The target is a DUF1874 domain-containing protein.

Target sequence: MKYLLNSAVITTPGVYEYRLITPKQAREWYSNDVISTIGYEETASALSLLLGHPVAVNRITIKMNRGDEALVFRLVLPPGSPRIDPKDKGQIMQHVNAGHWELGLLRKIGE

Starting antibody Fv, with each chain numbered sequentially: VH: DVQLQESGPSLVKPSQTLSLTCSVTGDSITNGFWSWIRKFPGNRLEYMGYVGIEDIKYYNPSLKSRISITRDTSKNQYYLDLNSVTTEDTATYYCANYYFDYWGQGTLVTVSA VL: DIVLTQSPATLSVTPGNSVSLSCRASQSVYSVLHWYQQKSHESPRLLIKYASERLSGIPSRFSGSGSGTDFTLSINSVETEDFGMYFCQQSLTRQYTFGGGTKLEIK

Structure prediction before any mutation:
């Protein structure tokens, strides 16, 4: 299974491989069977701009099995930045346009 | 307010290419995702695909060898080309944004000899 | 493909009565299911997104419920302007699919 995640929160124990990737690498990884777990429309809109693919809002918690992969999106604010409201699209988009984010590929490789 | 309007021929002969234009007003198409949908006689709806940011595209696999969706951001328009049509391609064609909260009026295209 | 099956295909109702329309998915779509109304000679109109979120401007007599594979659109006290086609649609994946529709008609 392939997922989109808004955080690298691992809810099941196991052995995981995680590395940062570029938007180009994320687009190459993306396929028709990717399941969104993105919980806010504002985050989904931001990620869709980076991926060039529409991202659905889907407020679920998942359990990764061995061989599952996830694209992880997170904002990475500069030191001293004010806290942002996760429902304020304008603030989120300002940080996205400024490159204050990272994408990672998470893979569960063992139990 | 965002508005979408389809334009193109209402009659196309079998084996020809069906070509439609969607004109968008009230917002730029540059940073959005823009879809084509069709409704067959009998009310069945089919999602055909989209064109999005940086001209990245998605096509329904049922159409992938025949469909092309393109855009021209300077005209704020996007296009559908469907090749090698048959009478089974007779439908009302809609343009819509990705979230389907803005639709064009639809245009009936009849494929017949 | 995620197949959406709507039932009944046709629903005859006297204005003032309440109805429920069903949409069943061939696999879980979680809550990523939307409801549209299409009246004769009009484009589809989004009523409910994400199973239960009514759009601004949609009358409160429309409500949506369900998750997973079974979804319901309810119309309390049907009004004459409500007659037409109703479709469910899933956007869990970019390969969007629609249900076959339910025609709501006057009894």
């Amino acid at each position: 299974m392939k997922y989109l995640l808004n955080s690298a929160v691992i809810t099941t124990p196991g052995v995981y491989e995680y590395r940062l990737i570029t938007p180009k690498q994320a687009r190459e990884w993306y396929s028709n069977d990717v399941i969104s777990t993105i919980g806010y429309e504002e985050t989904a809109s931001a990620l869709s701009l980076l991926l060039g693919h529409p991202v659905a809002v889907n407020r679920i918690t998942i359990k990764m099995n061995r061989g599952d992969e996830a694209l992880v999106f997170r904002l990475v604010l500069p030191p001293g930045s004010p806290r942002i409201d996760p429902k304020d699209k304008g603030q989120i988009m300002q940080h996205v346009n400024a490159g204050h984010w990272e994408l990672g590929l998470l893979r569960k490789i063992g139990e | 307010d965002v508005q979408l309007q389809e334009s193109g021929p209402s009659l196309v002969k079998p084996s020809q290419t069906l070509s439609l234009t969607c004109s968008v007003t009230g917002d730029s198409i540059t940073n959005g995702f823009w879809s084509w949908i069709r409704k067959f006689p009998g009310n069945r709806l089919e999602y055909m695909g989209y064109v999005g940011i940086e001209d990245i595209k998605y096509y329904n696999p049922s159409l992938k060898s025949r469909i092309s969706i393109t855009r021209d951001t300077s005209k704020n328009q996007y296009y559908l080309d469907l090749n090698s049509v048959t009478t089974e391609d007779t439908a009302t064609y809609y343009c819509a944004n990705y979230y389907f909260d803005y639709w064009g009026q639809g245009t009936l295209v009849t494929v017949s000899a | 493909d995620i197949v959406l099956t709507q039932s009944p295909a046709t629903l005859s109702v006297t204005p003032g009565n309440s109805v429920s329309l069903s949409c069943r998915a061939s696999q879980s779509v979680y809550s990523v299911l939307h409801w549209y109304q299409q009246k004769s000679h009009e484009s589809p109109r989004l009523l409910i997104k994400y199973a239960s979120e009514r759009l601004s401007g949609i009358p409160s007599r429309f409500s949506g419920s369900g998750s997973g594979t079974d979804f319901t659109l309810s119309i309390n006290s049907v009004e004459t302007e409500d007659f037409g086609m109703y479709f469910c649609q899933q956007s869990l994946t970019r390969q969007y699919t629609f249900g076959g529709g339910t025609k709501l008609e006057i009894k």

Every structure and every effect on binding described here is computed, not measured.

Round 1 puts leucine in place of H:Phe100 in CDR-H3 (H: and L: mark the antibody's heavy and light chains, and target residues have no prefix). The phenylalanine makes no lasting contact with the target. Predicted binding is weaker, and the edit is dropped. Leucine makes no lasting contact either, so the contacts don't explain the loss, though the ring may help support the loop.

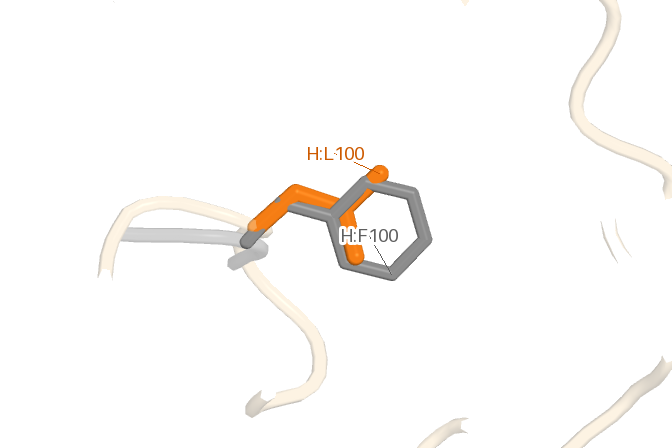
Leucine (orange) in place of H:Phe100 (gray), with no target residue near enough to appear in the blue used for the target. Each close-up shows one of several predicted models, with close polar atoms joined by dashes; the text follows the consensus of the predictions, so the two can differ.

Round 2 combines leucine in place of H:Phe33 in CDR-H1 with arginine in place of H:Tyr50 in CDR-H2. The phenylalanine lies against Ser48, Gly52, His53 and Pro54, while the tyrosine hydrogen-bonds to His53 and rests on Pro54. The pair underperforms the starting design in silico and is set aside. Leucine keeps all but the Ser48 contact, and arginine reaches the same partners as tyrosine. This round alone cannot show which edit is responsible.

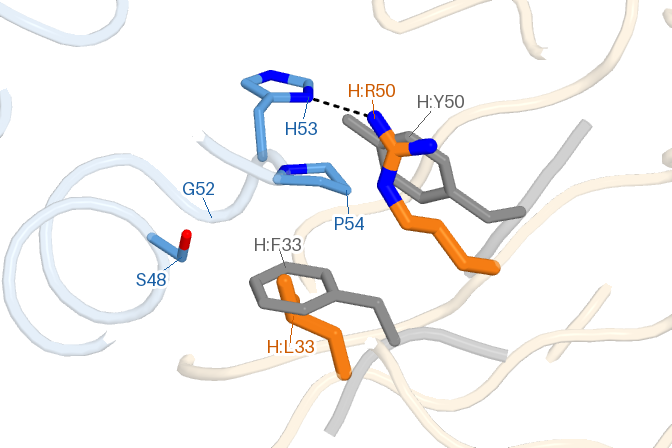
Leucine in place of H:Phe33 and arginine in place of H:Tyr50, beside target Ser48, Gly52, His53 and Pro54.

Round 3 tries leucine in place of L:Arg94, a CDR-L3 residue that leans on Tyr30 and hydrogen-bonds to Asn32 and His53. Predicted affinity is about the same, so the starting design stays. Leucine touches the same residues and bonds to Asn32 through its own backbone. The added packing may offset the lost side-chain hydrogen bonds.

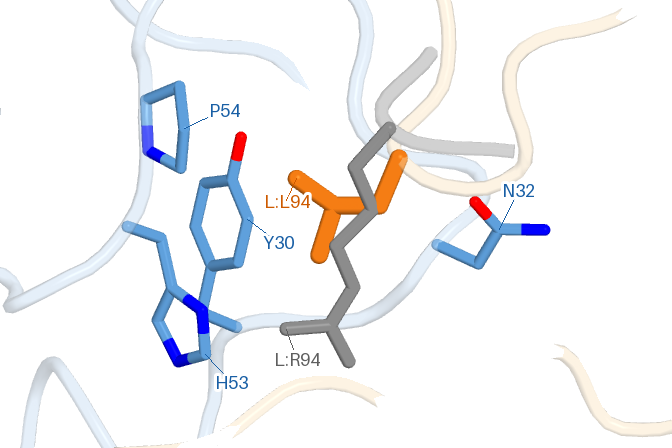
Leucine in place of L:Arg94, with target Tyr30, Asn32, His53 and Pro54.

Round 4 puts serine in place of L:Arg94, again removing the side chain that meets Tyr30, Asn32 and His53. The result is roughly level in the prediction and is not kept. Serine only grazes Asn32, which suggests that the arginine's contacts bring little net benefit in the starting design.

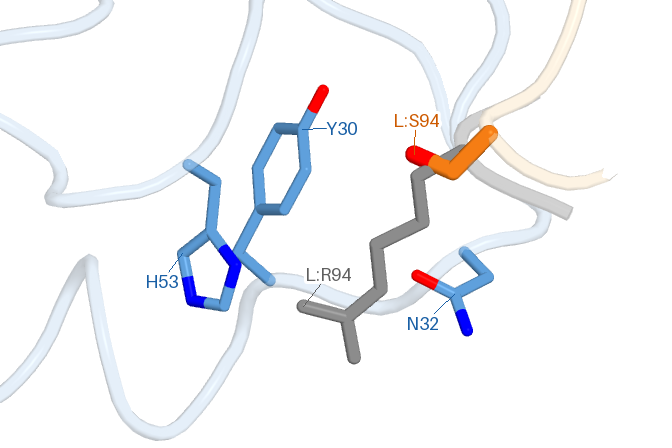
Serine in place of L:Arg94, near target Tyr30, Asn32 and His53.

Round 5 tests leucine in place of H:Phe33 alone, where the ring covers Ser48 and the Gly52 to Pro54 stretch. It comes out ahead in the prediction and becomes the best design so far. Leucine holds Gly52, His53 and Pro54 but lets go of Ser48. H:Tyr98 now contacts Ser48, and H:Tyr99 settles against Ser45 and bonds to its backbone. A smaller hydrophobic side chain may let CDR-H3 sit closer to the target. The result also points to H:Arg50 as the liability in round 2.

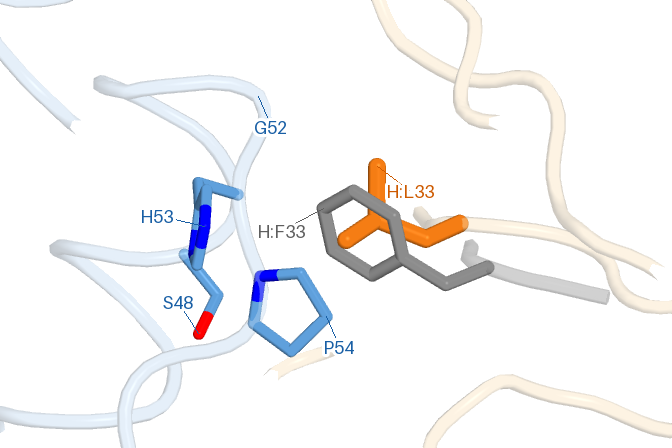
Leucine in place of H:Phe33, with target Ser48, Gly52, His53 and Pro54.

Round 6 builds on that design with lysine in place of H:Tyr50, which here bonds to the Gly52 backbone and rests on Pro54. Predicted affinity decreases, so tyrosine stays. Lysine bonds to the Gly52 backbone and to His53, but no longer covers Pro54, and H:Tyr99 loses Ser45. Together with the arginine result, this suggests that a flexible cation is a poor substitute for an aromatic ring against this proline-containing loop, even when it supplies hydrogen bonds.

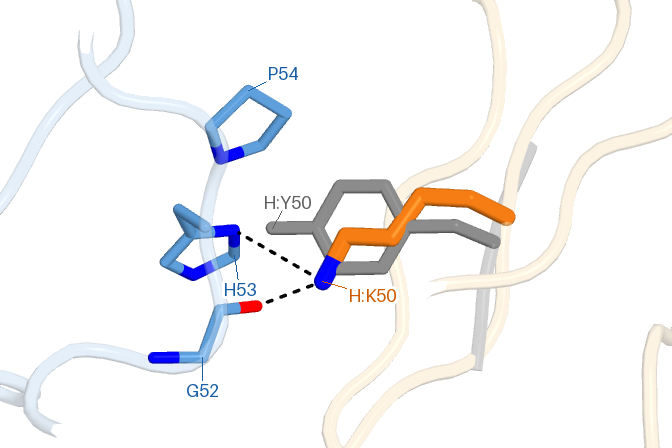
Lysine in place of H:Tyr50, beside target Gly52, His53 and Pro54.

Round 7 introduces arginine in place of L:Leu92, which sits against Ile35 from CDR-L3. Predicted binding hardly moves, and leucine is retained. Arginine keeps the Ile35 contact and adds hydrogen bonds to the backbone of Asn32, Asp33 and Val34. These may only repay the cost of ordering a long, charged side chain and stripping water from it.

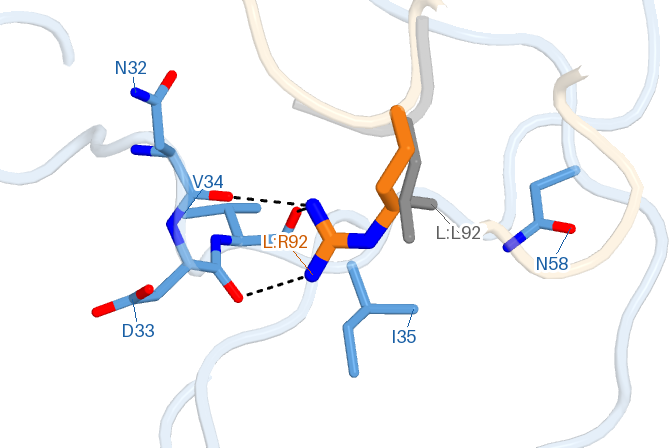
Arginine in place of L:Leu92, with target Asn32, Asp33, Val34, Ile35 and Asn58.

Round 8 returns to leucine in place of L:Arg94, now with H:Leu33 present. Here the arginine bonds to Asn32 and His53 and lies along His53 and Pro54. The variant is expected to be a stronger binder and becomes the best design so far. Leucine fits against Tyr30, Asn32 and Pro54, with its backbone bonded to Asn32. H:Tyr50 takes up a bond to His53 and H:Leu33 reaches Ser48, while the salt bridge from H:Glu54 to Arg27 is lost. The same edit was neutral in round 3, so its value seems to depend on how the heavy chain sits on the target loop that both chains touch.

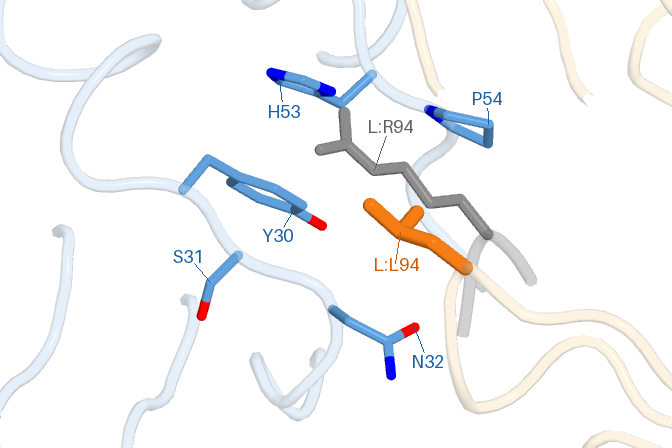
Leucine in place of L:Arg94, among target Tyr30, Ser31, Asn32, His53 and Pro54.

Round 9 pairs phenylalanine in place of H:Leu33 with aspartate in place of H:Glu54 in CDR-H2. The leucine contacts Ser48, Gly52, His53 and Pro54, whereas the glutamate only brushes Arg27. This combination comes out behind in the prediction and is discarded. Aspartate forms a salt bridge with Arg27, but phenylalanine touches only Ser48 and Gly52. Lost packing on His53 and Pro54 is a plausible cause, although the two edits are not separated here.

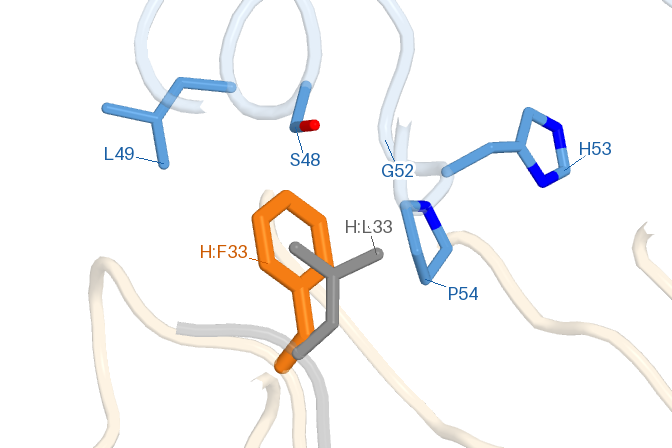
Phenylalanine in place of H:Leu33, with target Ser48, Leu49, Gly52, His53 and Pro54.

Round 10 puts glutamine in place of L:Leu94, whose neighbours are Tyr30, Asn32 and Pro54. Predicted binding is weaker, so leucine remains. Glutamine adds hydrogen bonds to His53 and the Asn32 backbone but gives up Pro54. The new polar contacts probably do not make up for the nonpolar contact with the proline ring.

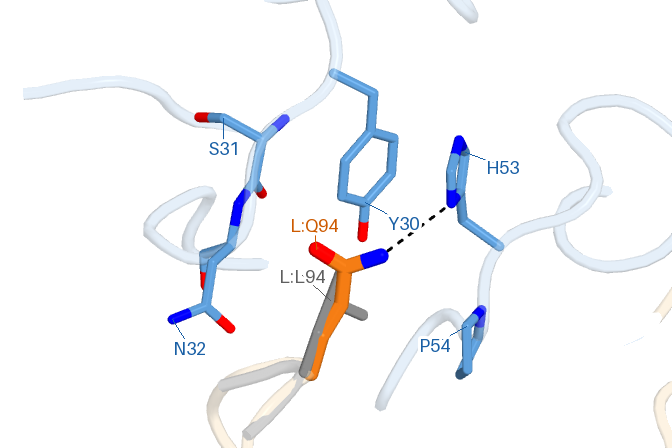
Glutamine in place of L:Leu94, near target Tyr30, Ser31, Asn32, His53 and Pro54.

Round 11 tries arginine in place of L:Leu92 with L:Leu94 present, the old side chain again resting on Ile35. Predicted affinity is essentially unchanged, and the edit is not carried forward. Arginine lies against Asp33 and Ile35 and bonds to the backbone of Asp33 and Val34. As in round 7, the extra bonds seem to earn about as much as they cost.

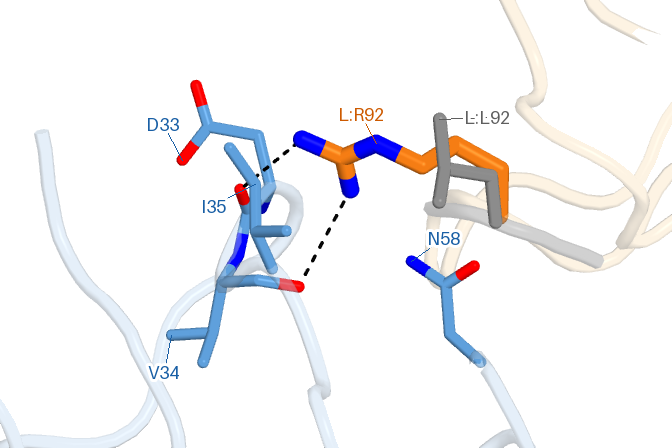
Arginine in place of L:Leu92, beside target Asp33, Val34, Ile35 and Asn58.

Round 12 combines leucine in place of L:Tyr50 in CDR-L2 with histidine in place of L:Gln95 in CDR-L3. The tyrosine contacts Glu41 and Val57 and bonds to the Val57 backbone, while the glutamine's backbone bonds to Asn32. Predicted affinity decreases sharply, and neither edit is kept. Leucine retains only the packing against Val57, and histidine hardly reaches Asn32. H:Tyr50 also loses His53. Leucine has no hydroxyl to offer the target backbone, which may matter, but either edit could account for the drop.

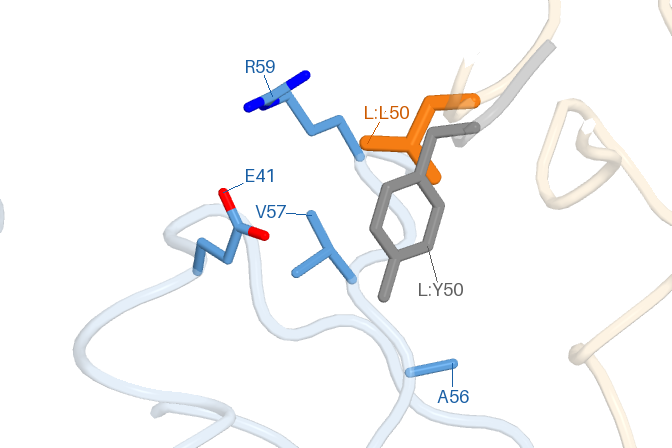
Leucine in place of L:Tyr50, with target Glu41, Ala56, Val57 and Arg59.

Round 13 puts valine in place of H:Gly32, a CDR-H1 residue in marginal contact with Leu49. The two versions perform about equally in silico, so glycine stays. Valine also only skims Leu49, and H:Leu33 loses Ser48. The added bulk apparently finds no useful surface to cover.

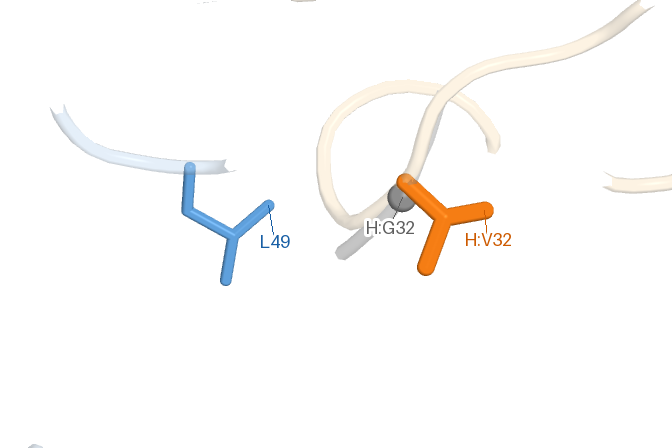
Valine in place of H:Gly32, near target Leu49.

Round 14 brings glycine in place of H:Tyr99 in CDR-H3 together with arginine in place of L:Leu94. The tyrosine touches and hydrogen-bonds to Ser45, and the leucine lies against Tyr30, Asn32 and Pro54. The pair outperforms the best design so far in silico, and both edits are carried forward. Glycine has no lasting target contact, while arginine spans Tyr30, Ser31, Asn32 and Pro54 and bonds to Asn32. Elsewhere, H:Ile53 leaves Leu49 and L:Glu53 loses its salt bridge with Arg59.

This design differs from the already surpassed round 5 design only by H:Gly99, so the glycine helps when L:Arg94 is present. Its own contacts don't say why. Removing the ring or freeing the backbone may let the antibody seat differently.

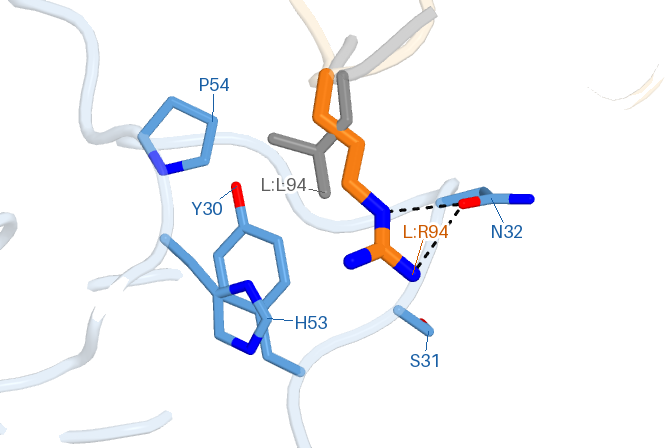
Arginine in place of L:Leu94, among target Tyr30, Ser31, Asn32, His53 and Pro54.

Round 15 tests phenylalanine in place of H:Leu33, which now contacts Gly52, His53 and Pro54. The variant comes out far behind in the prediction, and leucine stays. Phenylalanine keeps those contacts and adds Ser48, and H:Glu54 regains its salt bridge. However, H:Tyr50 no longer lies against His53, and both L:Arg94 and L:Tyr96 lose Pro54. The larger ring likely keeps its neighbours from closing around this loop.

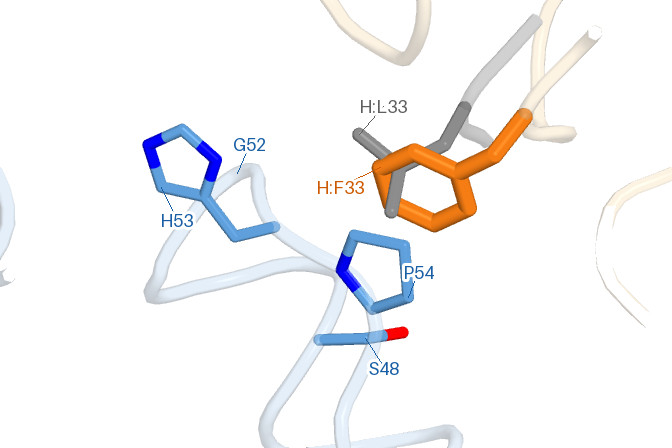
Phenylalanine in place of H:Leu33, beside target Ser48, Gly52, His53 and Pro54.

Round 16 tries leucine in place of L:Arg94 with H:Gly99 present, where the arginine covers Tyr30, Ser31, Asn32 and Pro54. This version is expected to be a weaker binder, so arginine is retained. Leucine misses Ser31 and can bond to Asn32 only through its backbone, and H:Tyr98 loses its bond to the Val55 backbone. The same edit has now been neutral, favorable and unfavorable, which suggests that the heavy chain's fit decides which side chain suits this spot.

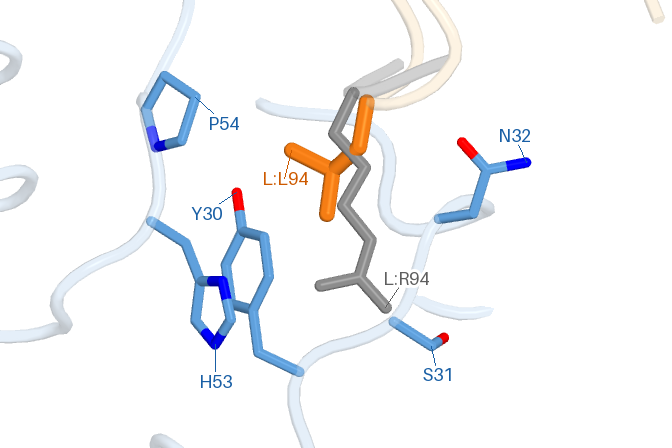
Leucine in place of L:Arg94, with target Tyr30, Ser31, Asn32, His53 and Pro54.

The best design overall is the one from round 14. Its net edits are leucine in place of H:Phe33 and glycine in place of H:Tyr99. Its predicted binding is far stronger than that of the starting design, and its interface is modelled with confidence.

Final sequence: VH: DVQLQESGPSLVKPSQTLSLTCSVTGDSITNGLWSWIRKFPGNRLEYMGYVGIEDIKYYNPSLKSRISITRDTSKNQYYLDLNSVTTEDTATYYCANYGFDYWGQGTLVTVSA VL: DIVLTQSPATLSVTPGNSVSLSCRASQSVYSVLHWYQQKSHESPRLLIKYASERLSGIPSRFSGSGSGTDFTLSINSVETEDFGMYFCQQSLTRQYTFGGGTKLEIK

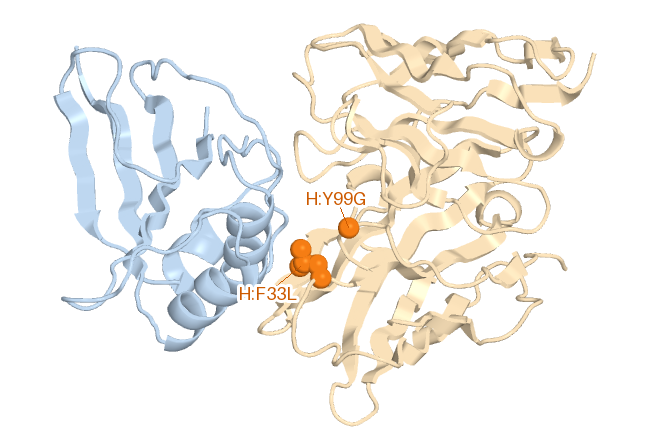
The whole final complex, with the target in pale blue, the antibody in pale orange and the side chains that differ from the start as orange spheres.

Against this target, the predictions favor a binder that closes snugly around Gly52, His53 and Pro54. That means leucine rather than phenylalanine at H:33, and tyrosine rather than lysine or arginine at H:50. H:Ile56, H:Tyr98 and L:Tyr96 complete the enclosure in the model, though none was varied. Glycine is favored over tyrosine at H:99 when paired with arginine at L:94, which reaches from Pro54 to the Tyr30 to Asn32 stretch. With H:Leu33 and H:Tyr99, leucine is preferred at L:94 instead, so these positions are best chosen together.

On the light chain, the modelled interface also uses L:Tyr30 against Asn58 and Ile60, and a salt bridge from L:Lys49 to Glu41, both untested. The predictions favor keeping L:Tyr50 on Val57 and L:Gln95 beside Asn32, since replacing them together is very costly. They also favor keeping H:Phe100, despite its lack of target contact. They give no reward for arginine at L:92 or valine at H:32, and the best design does without salt bridges to Arg27 or Arg59. Above all, they argue against adding polar contacts or bulk at the expense of close packing around His53 and Pro54.